The target is a ribosomal protein L7Ae/L30e/S12e/Gadd45 domain-containing protein from Eubacteriales.

Target sequence: MNDKLLGLLGLALRGSNLAIGEAPVEEACNTRCARLVLYAQDAAENSVSRAGRMAQWGGVEMVGLPCTKQELGYALGRNSCAVLALTDGGLAAAVASRLAQTQPELEPLAQRLAQGASKGGKATKTVGRRRTPRNV

Starting nanobody, numbered sequentially along the chain: EVQLVESGGGLVQPGGSLRLSCAASGFELLFFFMHWVRQAPGKGLEWIGRINQFGLTYYAPSLKSLVTISRDNSKNTLYLQMNSLRAEDTATYYCVRTVGYYVDSENPHWGQGTTVTVSS

A model of the two together, with the target as the first chain:
């Protein structure tokens, strides 16, 4: 169950799409780079409250993970990890979708994040020039 | 110091309705999972439902049509509305704060409980 979730976080780390720890999470929120704030199921209460305020300031959601600090730390090459932020919308959507499999109330969040990351896959090319066919 | 104080319990007739409150202090309840759990006399704990950090709720299937969990973040208070009460709803009702998604995660904080008696 958690293996797939931890795999996504490892992928985010390798892609430089993961802020690890309270100071980097705060920076990602302050700069509006954060897309989803996450915390360990055994995070200290004050850490959860601080991360919650960071997420509010950054205009993003905060979600509890079904993983301990030790499990997260091991997956990320650290002793432990209480608080994280994803800074990529696609990976945020993937993590939220995985969590929604066991927390059905997260499905609307997962859908919103997926829509923001994808933008309909793009008509972005035509937004700049309208829907004019250029090449035949 | 984290405190959870339930209130609103008492004697109620079958078919009646009751709203329980859980006043939280020492933390902001909107950042945590909040649950309602009950224990009927001589029985084990029964999970009623939860409200997540976004205000979205999930309920035990057998209770879904009978209960509503809500919160008022400005009062730091959690609520349980119960309708169509029956004798089997007689129990002590607890609010529970957890960091993790499940009510049985490590180090939950429990209130002292409020007792509801449904009797003619």
């Amino acid at each position: 169950m958690n293996d797939k979730l931890l795999g996504l976080l490892g992928l985010a780390l390798r892609g430089s799409n993961l802020a690890i720890g309270e100071a980097p999470v705060e920076e990602a929120c302050n700069t509006r780079c954060a897309r989803l704030v996450l915390y360990a199921q055994d995070a200290a209460e004050n850490s959860v409250s601080r991360a919650g305020r960071m997420a509010q300031w950054g205009g993003v959601e905060m979600v509890g993970l079904p993983c301990t600090k030790q499990e997260l730390g091991y997956a990320l090459g650290r002793n432990s990890c209480a608080v994280l932020a994803l800074t990529d919308g696609g990976l945020a959507a993937a993590v939220a979708s995985r969590l929604a499999q066991t927390q059905p109330e997260l499905e609307p969040l997962a859908q919103r994040l997926a829509q923001g990351a994808s933008k309909g896959g793009k008509a972005t090319k035509t937004v700049g020039r309208r829907r004019t066919p250029r090449n035949v | 110091e984290v405190q959870l104080v339930e209130s609103g319990g008492g004697l109620v007739q079958p078919g009646g309705s009751l709203r329980l409150s859980c006043a939280a202090s020492g933390f902001e309840l909107l950042f945590f999972f909040m649950h309602w759990v009950r224990q009927a006399p001589g029985k084990g704990l029964e999970w009623i439902g939860r409200i997540n950090q976004f205000g979205l709720t999930y309920y035990a299937p057998s209770l879904k049509s009978l209960v509503t969990i809500s919160r008022d973040n400005s009062k730091n208070t959690l609520y349980l509305q119960m309708n169509s009460l029956r004798a089997e709803d007689t129990a002590t009702y607890y609010c529970v704060r957890t960091v993790g998604y499940y009510v049985d995660s490590e180090n939950p904080h429990w209130g002292q409980g409020t007792t509801v008696t449904v009797s003619s």

All structures and effects of sequence changes described here are computed predictions, not measurements.

## Step 1: L30Q

The first swap is L30Q in CDR1, where the binder's leucine only grazes target Q56. The predicted effect on binding is favorable. The glutamine hydrogen-bonds to Q56, which probably explains the gain, since an amide can pair with another amide and a leucine side chain cannot. This variant becomes the baseline, the design that the next swap is made in and compared with.

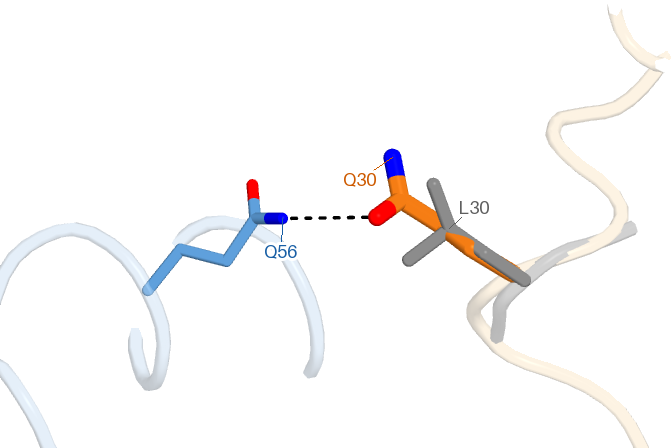
L30Q beside target Q56, with the old side chain in gray, the new one in orange and the target in blue. Throughout, dashed lines are the polar contacts of just the one model drawn; a bond that most other predictions lack is treated as absent in the text.

## Step 2: Y101E

In CDR3, binder Y101 lies against target Q103 and E105 and hydrogen-bonds to the latter. If Y101E is made, the binder is expected to bind worse. The glutamate keeps touching Q103 and hydrogen-bonds to it, but both this position and binder N52 lose contact with E105. Repulsion between the carboxylates is a plausible cause. Y101 stays.

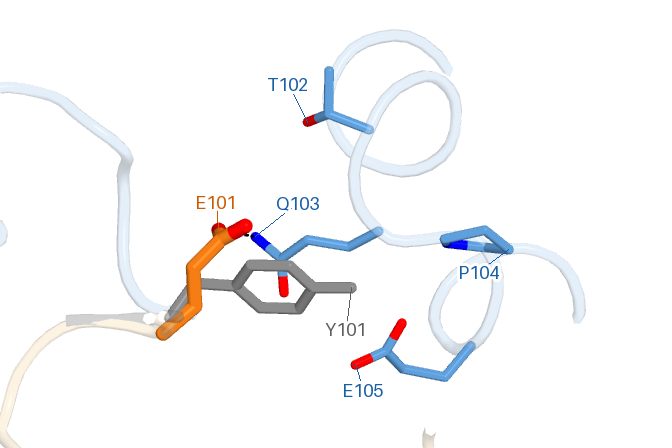
Y101E with target T102, Q103, P104 and E105.

## Step 3: Y101P

Y101P removes the same tyrosine from target Q103 and E105. Predicted binding is about level with the baseline. The proline rests against target P66 and Q103, and binder Y102 gains a hydrogen bond to target T102. These contacts may offset the loss of those that binder Y101 and N52 make with E105. The swap is not kept.

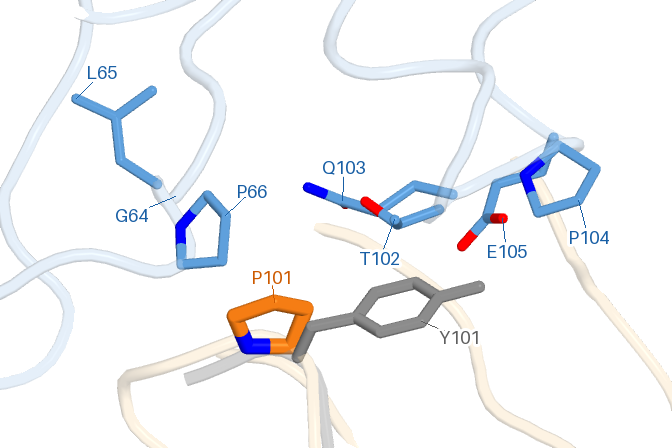
Y101P among target residues including P66, T102, Q103 and E105.

## Step 4: N52L

N52L replaces a CDR2 asparagine that sits against target E105. Computed affinity shows no real departure from the baseline. The leucine touches target E105 and L106, while binder F33 picks up target G64 and binder Y58 picks up E105. Binder F54, however, loses target V63. The contacts seem to rearrange without net benefit, and N52 stays.

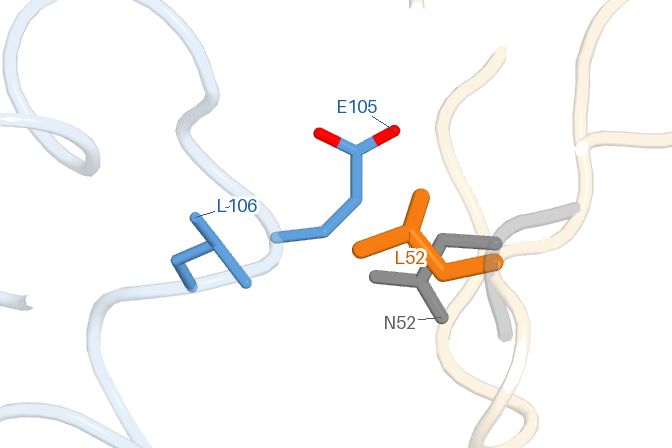
N52L with target E105 and L106.

## Step 5: N107H

Binder N107, in CDR3, makes only glancing contact with target E45. Carrying N107H, the binder is predicted to attach about as firmly as before. The histidine is just as marginal, suggesting that neither side chain contributes much. The baseline is unchanged.

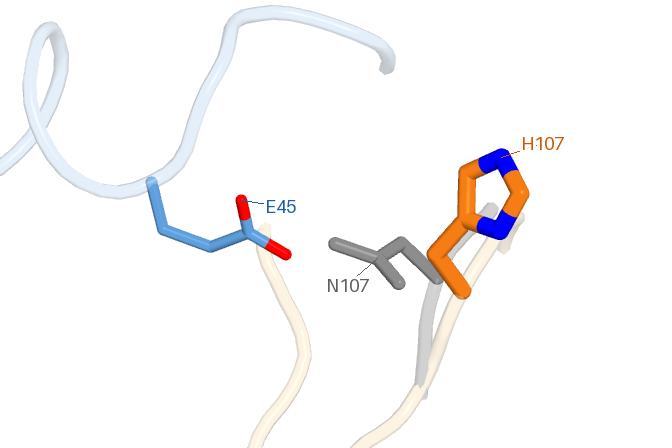
N107H near target E45.

## Step 6: G100A and E106P

G100A and E106P come together in CDR3, where the glycine brushes target Q41 and the glutamate lies against target D42. The pair is predicted to favor binding and enters the baseline.

The alanine still only brushes Q41, and the proline has no stable target contact. Binder F54 gains target M62, while binder N52 and Y101 let go of target E105. Removing an acid beside D42 may relieve repulsion, and either swap could stiffen the loop, but neither can be credited alone.

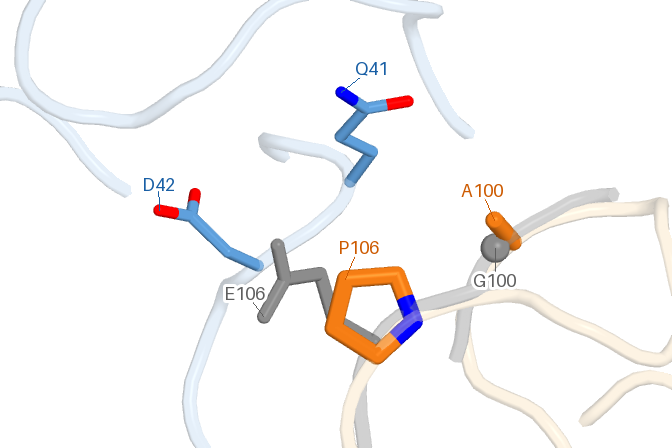
G100A and E106P with target Q41 and D42.

## Step 7: Y101P

Y101P is now made in a baseline whose tyrosine touches only target Q103. With this swap, the binder is expected to bind worse. The proline keeps the Q103 contact, binder Y102 hydrogen-bonds to the backbone of target T102, and binder A100 replaces V99 against target Q41.

These contacts do not clearly explain the decline. Perhaps a loop already carrying A100 and P106 is less able to accommodate another proline. Comparison with step 3 shows that a swap's effect can depend on its background. Y101 stays.

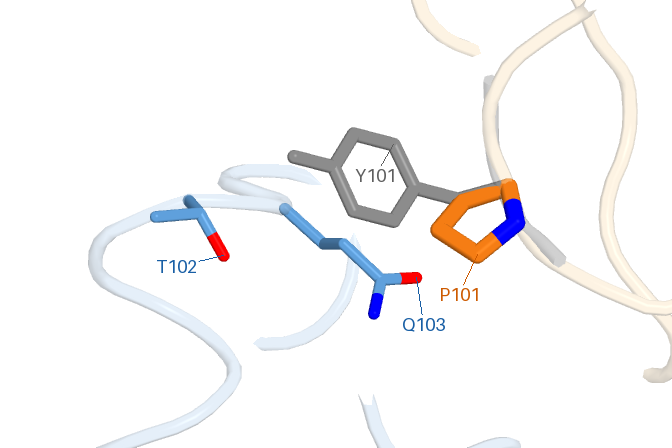
Y101P with target T102 and Q103.

## Step 8: F31L

F31L changes a CDR1 ring that lies along a target helix, over S49, G52, R53 and Q56. Predicted binding is greatly weakened relative to the baseline. The variant cannot be placed reliably on the target, so its contacts are unknown. Glycine leaves a shallow hollow on a helix, which a flat ring probably covers better than a branched leucine. F31 is retained.

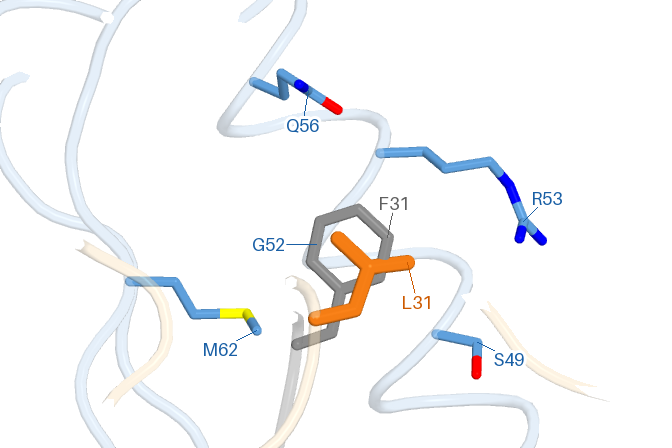
F31L with target S49, G52, R53, Q56 and M62.

## Step 9: L56P

L56P replaces a CDR2 leucine that leans on target E105. Computed affinity falls far below the baseline, and no trustworthy bound arrangement emerges. Proline has less reach, lacks a backbone NH and restricts backbone angles, so it may both remove the contact and distort CDR2. The swap is dropped.

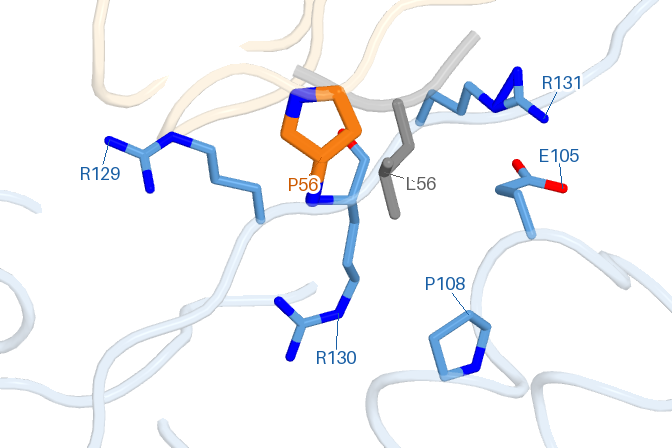
L56P with target residues including E105 and P108.

## Step 10: F54D and Y101Q

This step combines F54D and Y101Q. Binder F54, in CDR2, touches target E61, M62, V63, L106 and L109, while binder Y101 touches target Q103. Carrying both swaps, the binder is predicted to attach far less firmly.

The modelled complex is too uncertain to read. An aspartate would plausibly be costly on a mostly hydrophobic patch bordered by acidic E61, but losing the tyrosine may also matter. Neither swap is kept.

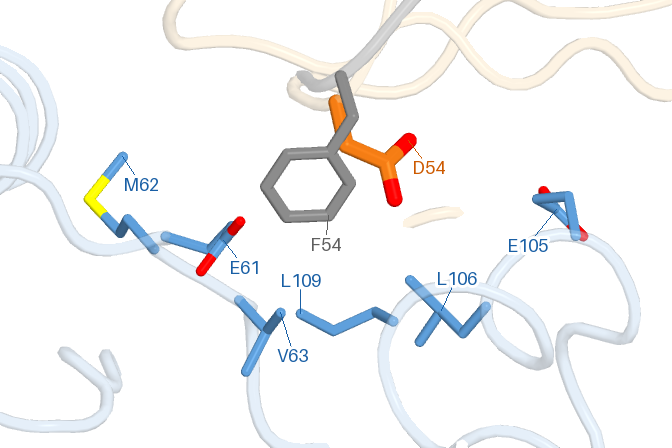
F54D, laid onto the earlier design's pose, with target E61, M62, V63, E105, L106 and L109.

## Step 11: Y58N

Y58N removes a CDR2 ring that rests on target P104 and E105. The predicted effect on binding is strongly unfavorable, and the binder's position becomes uncertain. Aromatic rings stack well against proline, and a small, polar asparagine probably cannot supply that surface. Y58 stays.

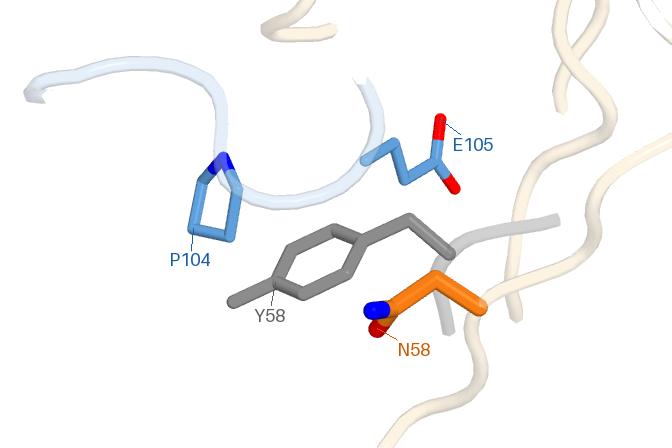
Y58N with target P104 and E105.

## Step 12: Q30F and Y102T

Binder Q30 hydrogen-bonds to target Q56, and binder Y102 to target Q41. If Q30F and Y102T are made together, binding is expected to be worse. The phenylalanine merely skims Q56 and the threonine has no consistent partner, although binder A100 and P106 settle against target Q41 and D42, respectively. The lost hydrogen bonds are a likely cause, but their shares cannot be separated. The baseline stands.

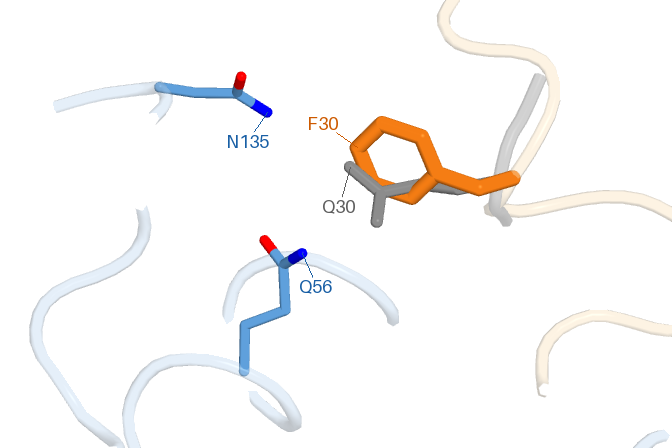
Q30F with target Q56 and N135.

## Step 13: A100D and Y102I

A100D and Y102I both alter binder residues near target Q41, which the alanine grazes and the tyrosine hydrogen-bonds to. Modelled binding is much weaker than the baseline's. The aspartate only lightly touches target P66 and Q103, and the isoleucine makes no lasting contact. An unpaired charge, the missing hydrogen bond or both could be responsible. Both swaps are dropped.

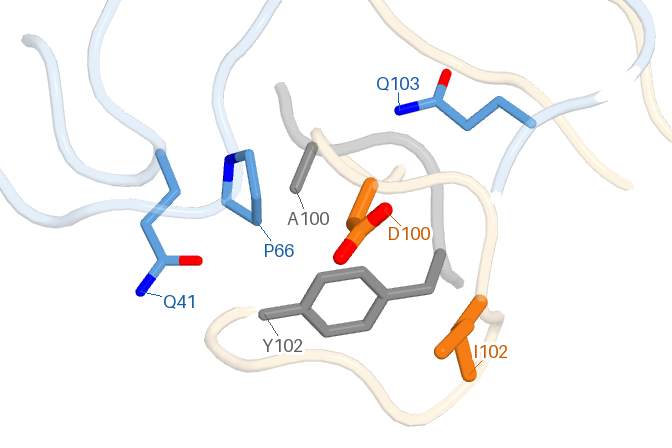
A100D and Y102I with target Q41, P66 and Q103.

## Step 14: F54V

F54V shrinks the binder side chain that spans target E61, M62, V63, L106 and L109. Predicted affinity shows a large improvement over the baseline, and the swap is carried forward.

The valine touches only E61, but neighboring binder Q53 now nestles against target Y39 and M62. Binder F31 loses target Q56, and binder V99 loses target Q41. A compact, uncharged residue may let CDR2 seat better against the target's strands. The phenylalanine's broad reach does not guarantee the best fit.

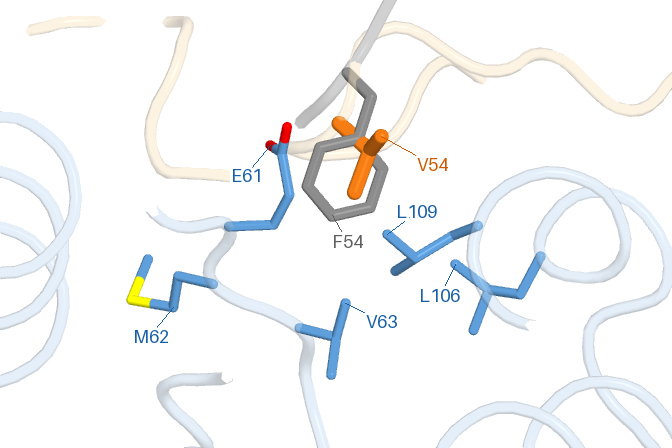
F54V with target E61, M62, V63, L106 and L109.

## Step 15: T57H and R97K

Binder T57, in CDR2, is at the fringe of target E105, while binder R97, in CDR3, lies against target E45 and forms a salt bridge with it. Carrying T57H and R97K, the binder is predicted to hold on about equally firmly.

The histidine remains peripheral. The lysine keeps the salt bridge with less packing, and binder H109 gains a hydrogen bond to E45. Preserving the positive charge may be why the pair is tolerated. Neither swap is adopted.

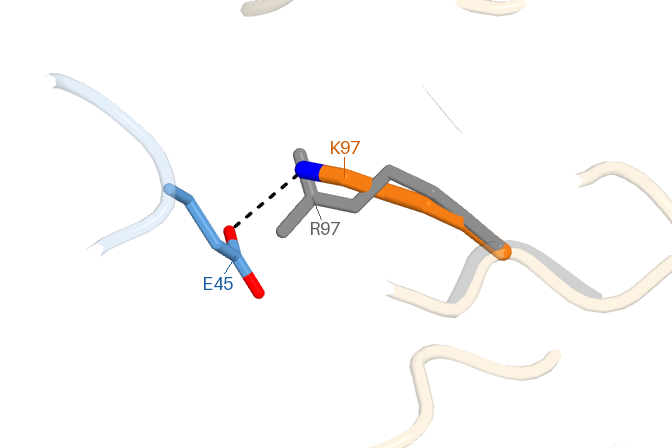
R97K with target E45.

## Step 16: V99I

V99I enlarges a CDR3 residue that touches target Y39 and makes a backbone hydrogen bond to it. The predicted effect on binding is neutral. The isoleucine keeps both interactions and also reaches target E45 and V48. The shared hold on Y39 may matter more than the extra surface. V99 stays.

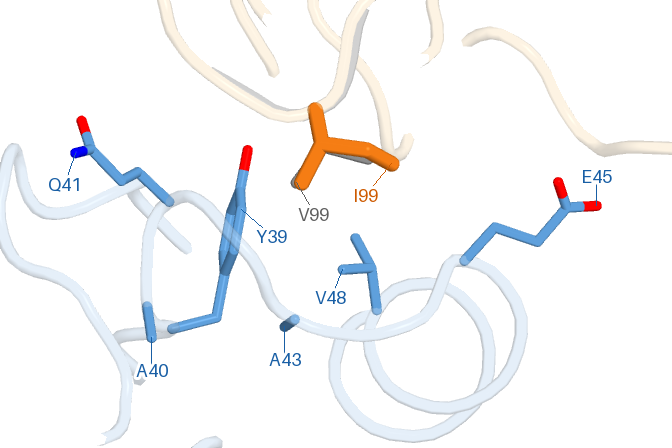
V99I with target residues including Y39, E45 and V48.

## The resulting design

The best design is the baseline from step 14, carrying L30Q, F54V, G100A and E106P. Its predicted binding is far better than the starting design's, and its interface is modelled with confidence.

Final sequence: EVQLVESGGGLVQPGGSLRLSCAASGFELQFFFMHWVRQAPGKGLEWIGRINQVGLTYYAPSLKSLVTISRDNSKNTLYLQMNSLRAEDTATYYCVRTVAYYVDSPNPHWGQGTTVTVSS

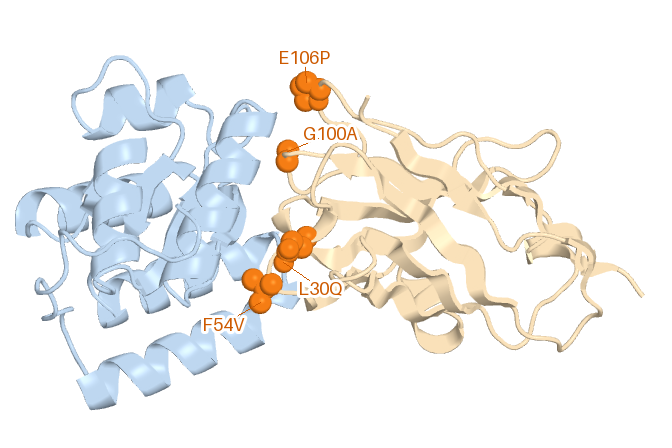
The final complex, with the target in pale blue, the binder in pale orange and the side chains that differ from the start as orange spheres.

## What this target wants

In CDR1, the predictions favor an aromatic ring at binder position 31, over the target helix around G52, and a hydrogen-bonding glutamine at 30, facing target Q56. In CDR2, they favor a compact valine at 54, leucine over proline at 56, and tyrosine at 58 against target P104 and E105.

In CDR3, valine or isoleucine at 99 suits target Y39, and both positive residues tried at 97 pair with target E45. Binder A100 and P106 are favored as a pair, alongside tyrosine at 101. Binder Y102 also looks worth keeping, though it is only ever changed with another residue.

The modelled interface also uses salt bridges from binder E28 to target R53 and from binder R50 to target E105. Binder F32 covers target E45 and V48, and binder Q53 hydrogen-bonds to target Y39. No swap tests these binder positions.

The predictions argue against giving up the binder's rings at 31 and 58, placing glutamate at 101, or putting proline at 56, or at 101 once A100 and P106 are present. Aspartate at 54 or 100 is also suspect, although that evidence comes only from paired swaps.